# Side-chain substitutions in a minibinder against a Cellvibrionales lipoprotein

This site asks a binder to reconcile several kinds of chemistry in a small area. A loop presents leucine side chains alongside polar backbone groups, and charged residues lie on either side. Covering the leucines is favorable, but any polar group buried with them gives up water and needs a new partner.

The target is a putative lipoprotein from Cellvibrionales, possibly a single domain of it: MRKHRAITMLLAAISWSCSSQLHADCLAPDAVLKLDATYEEALRIGDVKLLDSLLAPEYSWVHNLASLTEDKTGLLARLQKPGEIPKARRSHDIRSHRLGDTVVLQGLSSVEKWNPDGKTYRTSRYQFMRTYVRVGETCQLLGVQTMKVWSSDGQ

The starting design is a helical minibinder of 81 residues: GLTALEEVIDYVVDEVAKTGEYSKAEARRLLREMIRAVADDDFPVNAILEGMSPEERREVAERMLAQFRRYLEEYARRQGQ

Folding the sequences together gives this model.
């Protein structure tokens, strides 16, 4: 009975991808589109708590009429008040432009609202520009500009 | 009293009527038409204006006046066809 030395070949397979702590990129194409869909639904139902977490402190929405600006505080206060809930809000035909920690989404938002009869609805369509910014490990909506480009009322 | 939006509308209407090209009634109708054409039906214009300082409201009134003058230029071109 004699001990034999086993030759242990230590293969140091260092996986560079495993040793890197990569956080999910919230500005990745699919991720930012999901985030934008979350914003649309939060606006539709007036989800102030979700919007408070999603909107940057310096959030600004430039409206087409007189370049009127609505900041984060103003938007959240407006949505806390009782109001009509749109039948639908949907972003579509979106193009994405990225530079580093910034993504600009350009697209169309179609908003359906009930008419007073409660049976029919009207549609308004807005061209938008929405700027999302990575801040640490989260993404925030910083800026919105909209322009009404079509309505079913011929307006 | 008047809402903040009605005060801005009155200012813009008065400024446009000074030229004599439009009566106050016609300017008011066209201004309301422009607002409906460019703003969302539920856009909270009055609430936003009520949250502003008097100086900020004057700045908005001047921007709305400038926007309305461009609208009237387009309106006049359409009538000339």
């Amino acid at each position: 009975m004699r001990k034999h030395r086993a030759i242990t070949m230590l293969l140091a397979a260092i996986s560079w991808s495993c040793s890197s702590q990569l956080h999910a990129d919230c500005l990745a194409p699919d991720a930012v589109l999901k985030l934008d869909a979350t914003y649309e639904e939060a606006l539709r139902i007036g989800d102030v708590k979700l919007l408070d977490s999603l909107l940057a402190p310096e959030y600004s929405w430039v409206h087409n009429l007189a370049s009127l600006t609505e900041d984060k505080t103003g938007l959240l206060a407006r949505l806390q008040k009782p109001g009509e809930i749109p039948k639908a809000r949907r972003s579509h035909d979106i193009r994405s432009h990225r530079l580093g920690d910034t993504v600009v989404l350009q697209g169309l938002s179609s908003v359906e609202k009930w008419n007073p009869d409660g049976k029919t609805y009207r549609t308004s369509r807005y061209q938008f520009m929405r700027t999302y910014v990575r801040v640490g490990e989260t993404c925030q909506l910083l800026g919105v500009q909209t322009m009404k480009v079509w309505s079913s009322d011929g307006q | 009293g008047l809402t903040a939006l009605e005060e801005v509308i009155d200012y813009v209407v008065d400024e446009v009527a000074k030229t004599g090209e439009y009566s106050k009634a016609e300017a008011r109708r066209l201004l309301r038409e422009m607002i409906r054409a460019v703003a969302d039906d539920d856009f909270p214009v009055n609430a936003i204006l009520e949250g502003m300082s008097p100086e900020e409201r004057r700045e908005v009134a001047e921007r709305m006046l400038a926007q309305f003058r461009r609208y009237l230029e387009e309106y006049a071109r359409r009538q000339g066809q």

All structures and binding effects described here are computed estimates and would need to be confirmed by experiment.

At the start, binder residues I35, V38, A39, V45 and M64 gather around the target's L65. Helix 3 of the binder reaches the target's H63, L68, E70 and R78, the acidic stretch D40–D42 faces the target's K113, Y126 and K148, and helix 4 hydrogen-bonds to the target loop containing N64 and A66. Each variant is compared with the template, the best design up to that point. Substitutions always refer to the binder.

## The flanking helices

A37->R replaces a helix 2 alanine that only grazes the target's K148 and Q155. As far as binding goes, the substitution is predicted to be neutral, and the template is unchanged. R37 makes a backbone hydrogen bond to K148 and rests against Q155. These contacts probably lie too near the solvent to add much.

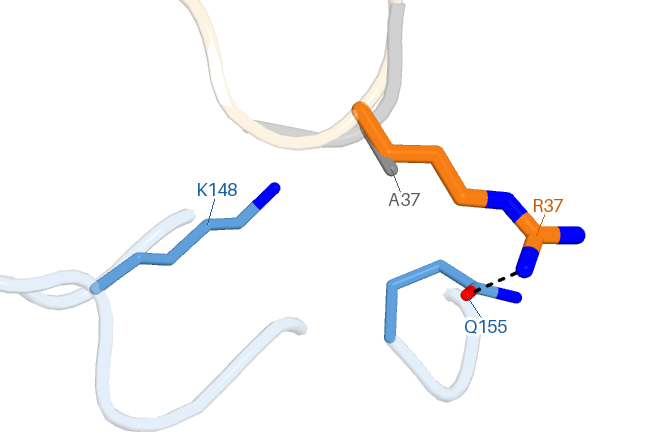
A37->R beside target K148 and Q155, with the old binder laid onto the new pose, the old side chain in gray, the new one in orange and target residues in blue. Dashes in these pictures mark polar contacts in a single prediction; some don't hold up in repeat predictions, and the text doesn't count them.

V60->T/R63->W alters helix 4, where V60 lies against the target's L68 and R63 both touches the target's A66 and hydrogen-bonds to its backbone. The pair makes predicted binding far weaker and is discarded. The variant has no reliable modelled pose, so its contacts cannot be read. A hydroxyl next to leucine and a bulky ring in place of arginine are both plausible liabilities, but their effects cannot be separated.

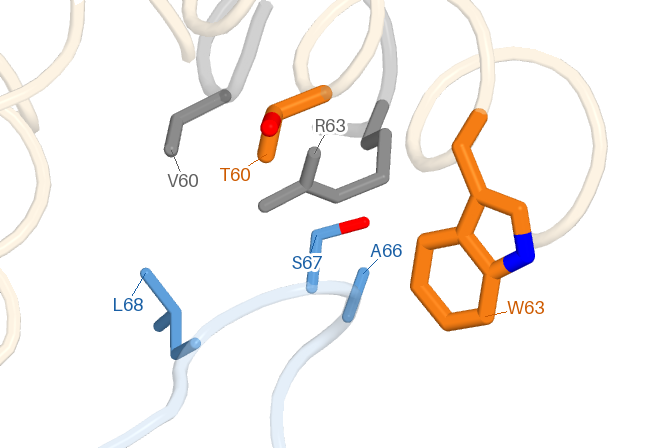
V60->T/R63->W with target A66, S67 and L68.

## Helix 3 and the acidic stretch

A47->D changes a helix 3 alanine that has no persistent contact with the target. Predicted binding is better than that of the template, and this variant takes its place. D47 forms a salt bridge with the target's K81. The likely benefit is that a previously idle position now offers a complementary charge.

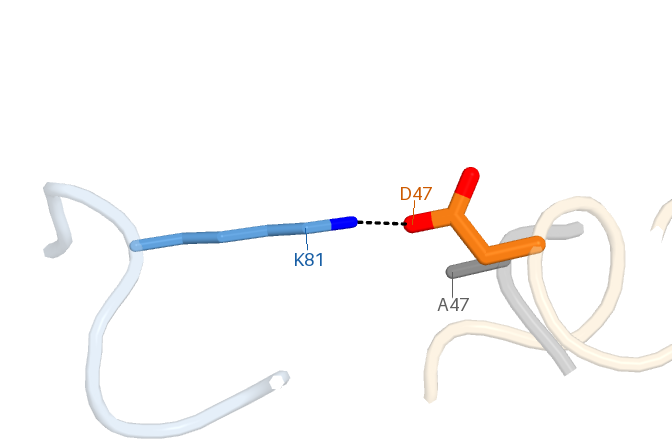
A47->D with target K81.

D41->A/D42->E changes neighboring aspartates. In the template, D41 forms a salt bridge with the target's K148 and hydrogen bonds with S124 and, through backbone, Y126, while D42 pairs with the target's K113. The substitutions may render the binder less potent, according to the prediction, and are not kept. A41 only brushes K113, E42 touches it without a salt bridge, and the binder's D40 loses contact with Y126. Loss of this polar network probably explains the decline, although neither substitution can be singled out.

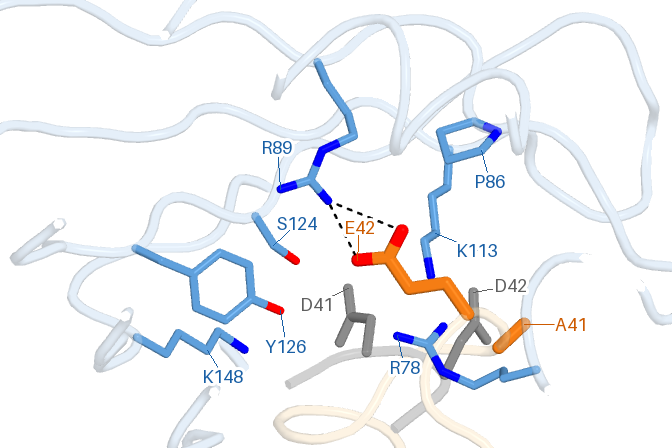
D41->A/D42->E with target residues including K113, S124, Y126 and K148.

D47->N/M52->Q replaces the aspartate paired with the target's K81 and a loop methionine that lightly touches the target's L68. With these changes, modelled binding gets worse, and the template stands. N47 barely reaches K81 and Q52 remains marginal at L68, though the binder's V45 gains contact with that leucine. The missing charge or the more polar side chain near L68 could each contribute.

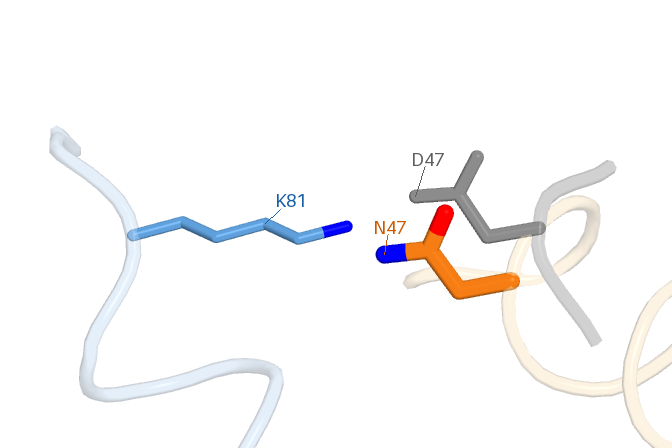
The D47->N substitution with target K81.

P44->T/V60->A exchanges a helix 3 proline that rests on the target's R78 and the valine next to the target's L68. For binding, the pair is predicted to be beneficial, and both substitutions enter the template. T44 still lies on R78, while A60 only skims the target's A66 and L68. The binder's D47 gains contact with R78, and its I48 with the target's H63 and E70. Meanwhile, binder F43 leaves H63 and L68, and D42 loses its salt bridge to K113. Helix 3 seems to settle differently, perhaps through removal of the rigid proline, the smaller residue at 60, or both.

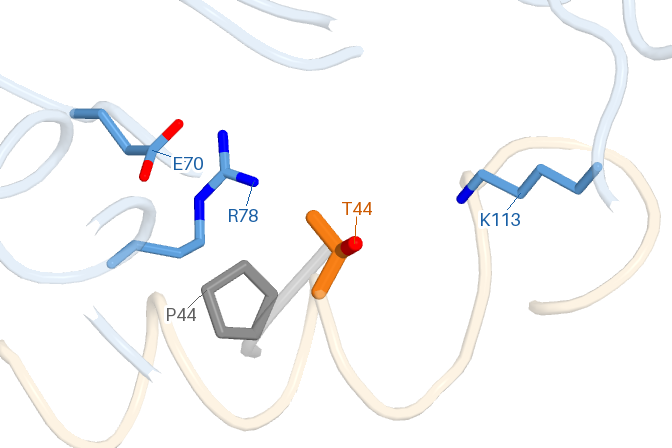
The P44->T substitution with target E70, R78 and K113.

V45->L/D47->E lengthens two helix 3 side chains. V45 contacts the target's L65, and D47 lies against the target's R78 and K81, forming a salt bridge with the latter. The pair makes computed binding weaker and is set aside. L45 and E47 keep the same partners, but a salt bridge from the binder's E50 to K81 disappears. The longer side chains may fit less well even though their chemistry is conserved.

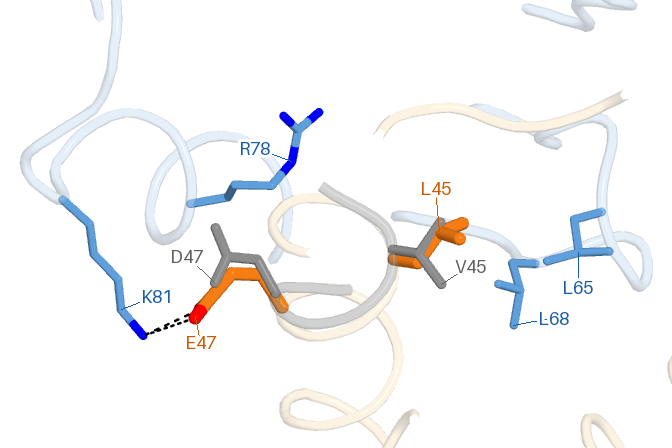
V45->L/D47->E with target L65, L68, R78 and K81.

V45->L alone changes the valine on the target's L65 while leaving D47 in place. Predicted binding is worse than that of the template, which is retained. L45 still touches L65, so the contacts do not explain the loss. One possibility is that the compact, β-branched valine fits this space better. Leucine is thus sufficient to lower predicted binding, and the effect of D47->E remains unresolved.

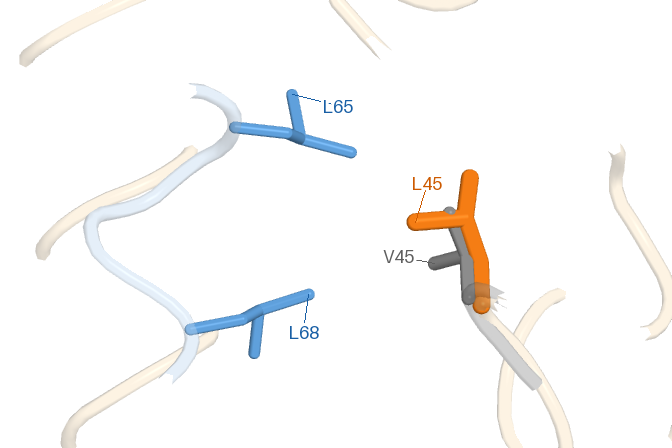
V45->L with target L65 and L68.

T44->D/I48->Y replaces the threonine on the target's R78 and the isoleucine against the target's H63 and E70. The variant is expected to bind less potently and is not adopted. Y48 hydrogen-bonds to the backbone of the target's T69 and contacts T69 and E70, but leaves H63. D44 scarcely touches R78 despite their opposite charges, and the binder's D47 also loses R78. In the acidic stretch, D40 trades its hydrogen bond to the target's Y126 for contact with H63, and D41 trades a salt bridge to K113 for hydrogen bonds to S124 and Y126. Either substitution might be displacing helix 3.

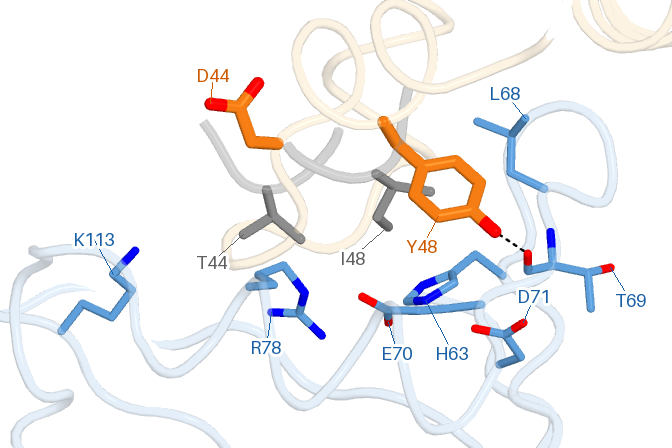
T44->D/I48->Y with target residues including H63, T69, E70 and R78.

## The target loop and its polar surroundings

A60->R puts a long, charged side chain where alanine lightly touches the target's A66 and L68. Here, predicted binding gets worse, so alanine stays. R60 lies against L68 and hydrogen-bonds to the backbone of the target's S67, but the binder's R63 loses its hydrogen bond to A66. The added arginine appears to gain its contacts at the expense of a more useful one.

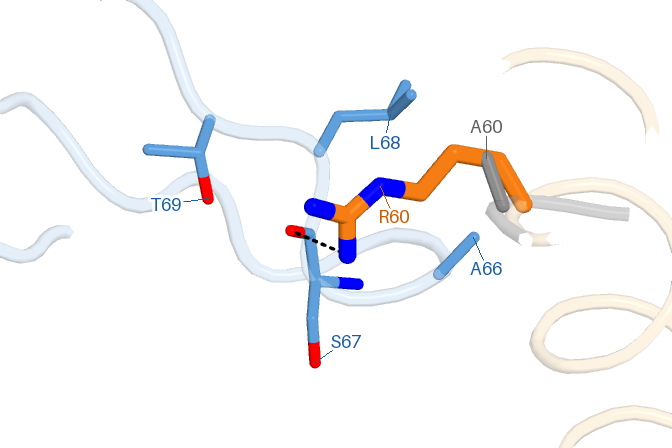
A60->R with target A66, S67, L68 and T69.

D40->Q removes the charge from a loop residue that hydrogen-bonds to the target's Y126. In terms of modelled binding, the substitution is neutral, and the template keeps D40. Q40 rests against Y126 without the hydrogen bond. Either that bond contributes little or the new contact compensates for it.

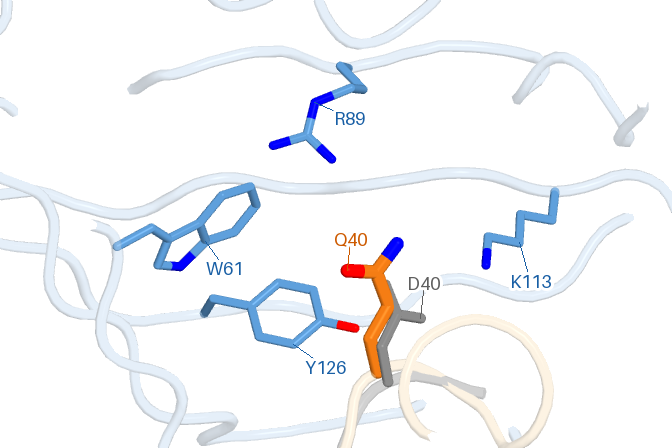
D40->Q with target W61, R89, K113 and Y126.

D47->A restores the original alanine, removing an aspartate that touches the target's R78 and forms a salt bridge with K81. The reversion makes predicted binding essentially no different, and D47 remains in the template. A47 keeps the R78 contact and loses K81. The aspartate that helped the starting design thus appears dispensable once T44 and A60 are present, suggesting that the value of an exposed salt bridge depends on how the rest of the helix sits.

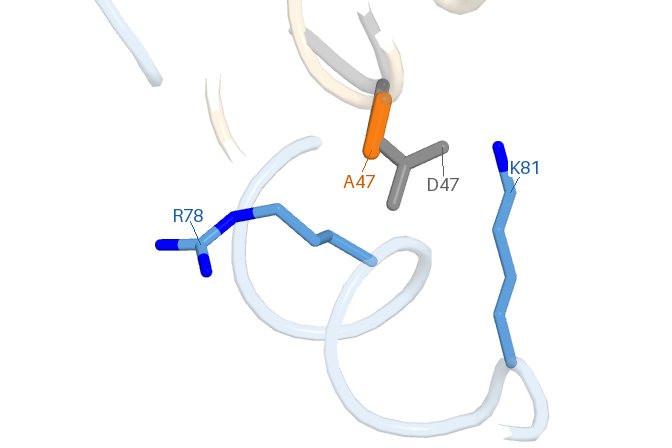
D47->A with target R78 and K81.

R63->H shortens the helix 4 residue that contacts the target's A66 and hydrogen-bonds to its backbone. Computed binding is worse than that of the template, and arginine is kept. The new histidine makes both interactions, so the contacts offer no direct explanation. Arginine's reach, flexibility or charge may suit this backbone better than an aromatic ring does, which would also fit the earlier tryptophan variant.

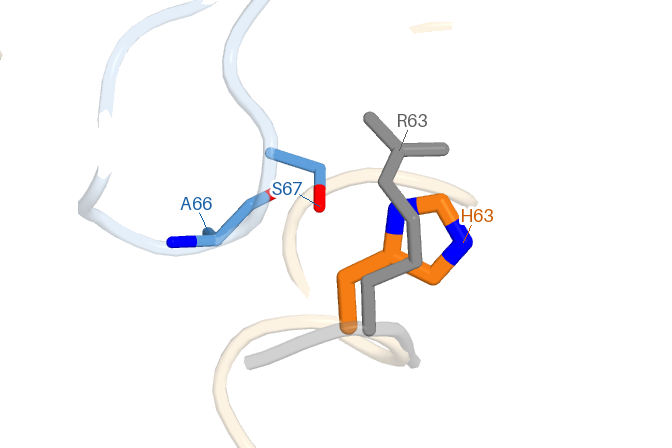
R63->H with target A66 and S67.

Q67->K replaces a helix 4 glutamine that hydrogen-bonds to the backbone of the target's N64 and A66 and touches L65. The prediction is for a far less potent binder, and the substitution is rejected. K67 retains the L65 contact but makes neither hydrogen bond, and a new backbone hydrogen bond from the binder's V38 to N64 does not make up the difference. A glutamine amide can both donate and accept hydrogen bonds. Lysine can only donate, and probably also brings an unpaired charge into a sheltered position.

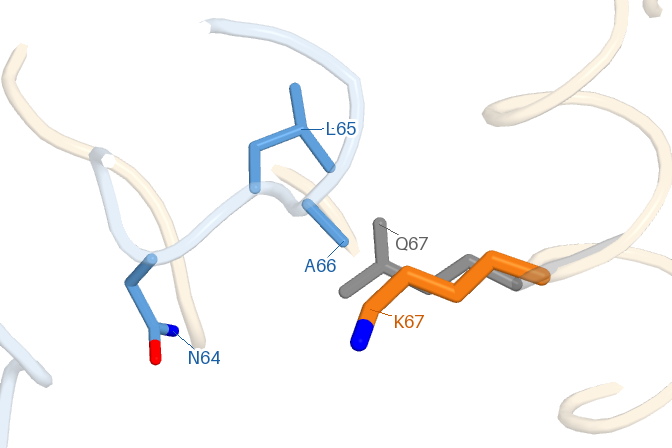
Q67->K with target N64, L65 and A66.

## The face of helix 3 and the interface rim

I48->D puts a carboxylate in place of the isoleucine that lies against the target's H63 and E70. Predicted binding gets much worse, and I48 is retained. No dependable pose emerges for the variant. Judging from the template, aspartate would remove nonpolar surface and place a negative charge near E70, both likely to be costly.

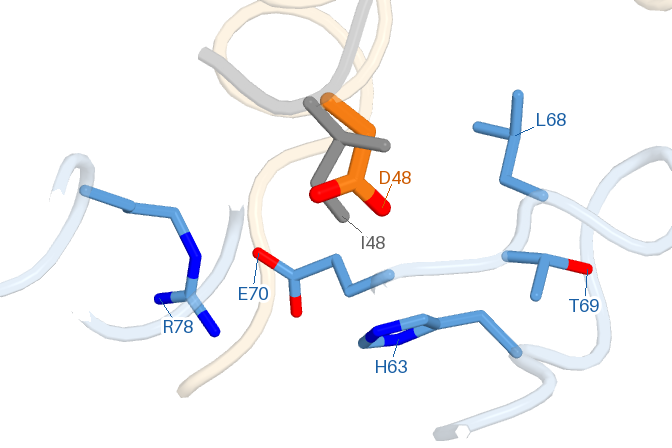
I48->D, with the variant laid onto the template's pose, among target H63, L68, T69, E70 and R78.

T44->Q lengthens the residue resting on the target's R78. For binding, the substitution is predicted to be detrimental and is not carried forward. Q44 still touches R78, but the binder's D47 no longer does. D41 loses its salt bridge to the target's K113, and D40 gives up its hydrogen bond to Y126 while gaining contact with H63. The same changes accompanied T44->D/I48->Y, suggesting that threonine's compact, branched shape helps to position this segment.

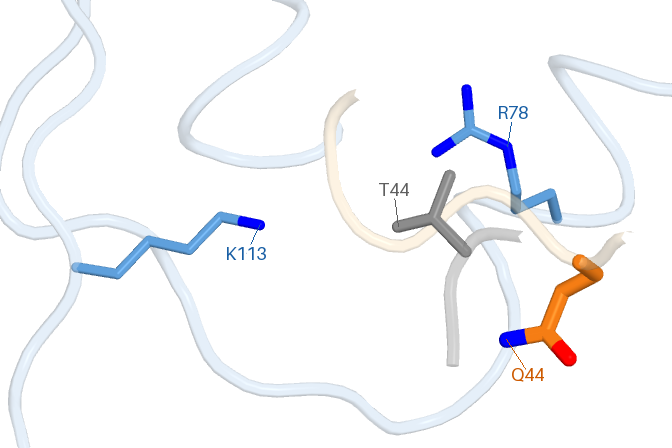
T44->Q with target R78 and K113.

A37->E adds a negative charge to helix 2, where alanine has only a glancing contact with the target's K148. It makes modelled binding about the same, so the template is unchanged. E37 grazes K148 and Q155 without forming a salt bridge. Since alanine, arginine and glutamate behave alike, this position probably remains largely exposed to solvent.

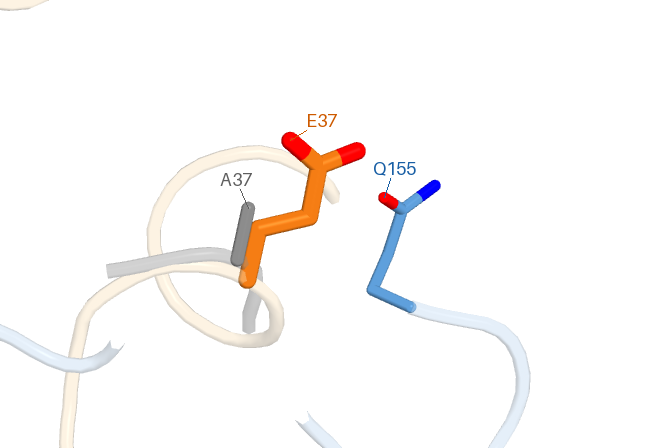
A37->E with target Q155.

G51->R replaces a helix 3 glycine that makes no lasting contact with the target. Predicted binding is better than that of the template, and the variant is adopted. R51 sits near the like-charged K81 of the target, so its own contact does not account for the gain. Elsewhere, the binder's F43 comes to lie against R78 and K81, and T44 gains a hydrogen bond to R78, while D40 loses its bond to Y126. Arginine favors helices more than glycine does and may steady helix 3 in a better position.

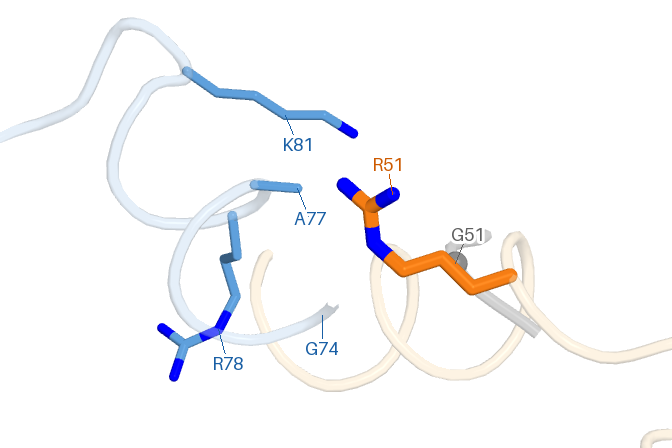
G51->R with target G74, A77, R78 and K81.

## What the target asks of a binder

The best design overall carries P44->T/A47->D/G51->R/V60->A. It has a confidently modelled interface and is predicted to bind far better than the starting design.

Its sequence is: GLTALEEVIDYVVDEVAKTGEYSKAEARRLLREMIRAVADDDFTVNDILERMSPEERREAAERMLAQFRRYLEEYARRQGQ

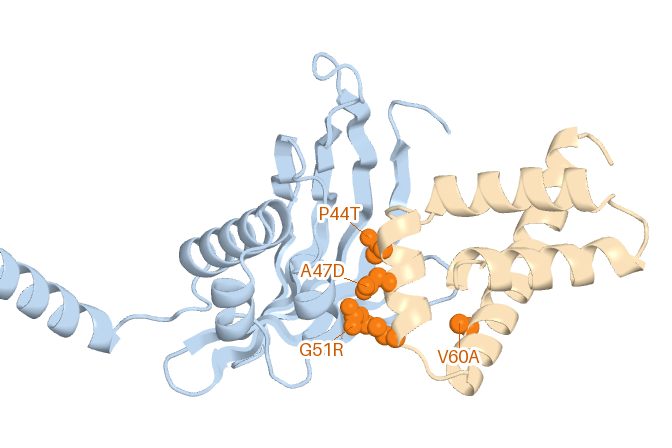
The final complex, with the target in pale blue, the binder in pale orange and side chains that differ from the start as orange spheres.

The predictions favor a closely fitted nonpolar surface around the target's L65 and L68. Binder residues I35, V38, A39, V45 and M64 cover L65, while V45, I48, L49 and M52 meet L68. Of these, valine is preferred to leucine at 45, and isoleucine suits 48, which also contacts the target's H63 and E70. Beside this patch, the backbone of the target's N64 and A66 calls for well-matched hydrogen-bonding partners, above all glutamine at binder position 67, supported by arginine at 63. Alanine is preferred to arginine at 60.

Toward the target's R78 and K81, the predictions favor threonine at binder position 44 and arginine over glycine at 51, with F43 contacting both target residues in the final model. Aspartate at 47 helps in one setting and is dispensable in another. The D41/D42 pair is best preserved near the target's K113, whereas positions 37 and 40 tolerate the substitutions examined.

The changes most strongly disfavored are aspartate at 48, lysine at 67 and the combination of threonine at 60 with tryptophan at 63. Longer side chains at 44 and 45 and histidine at 63 are also predicted to weaken binding, even though each keeps its immediate partner on the target.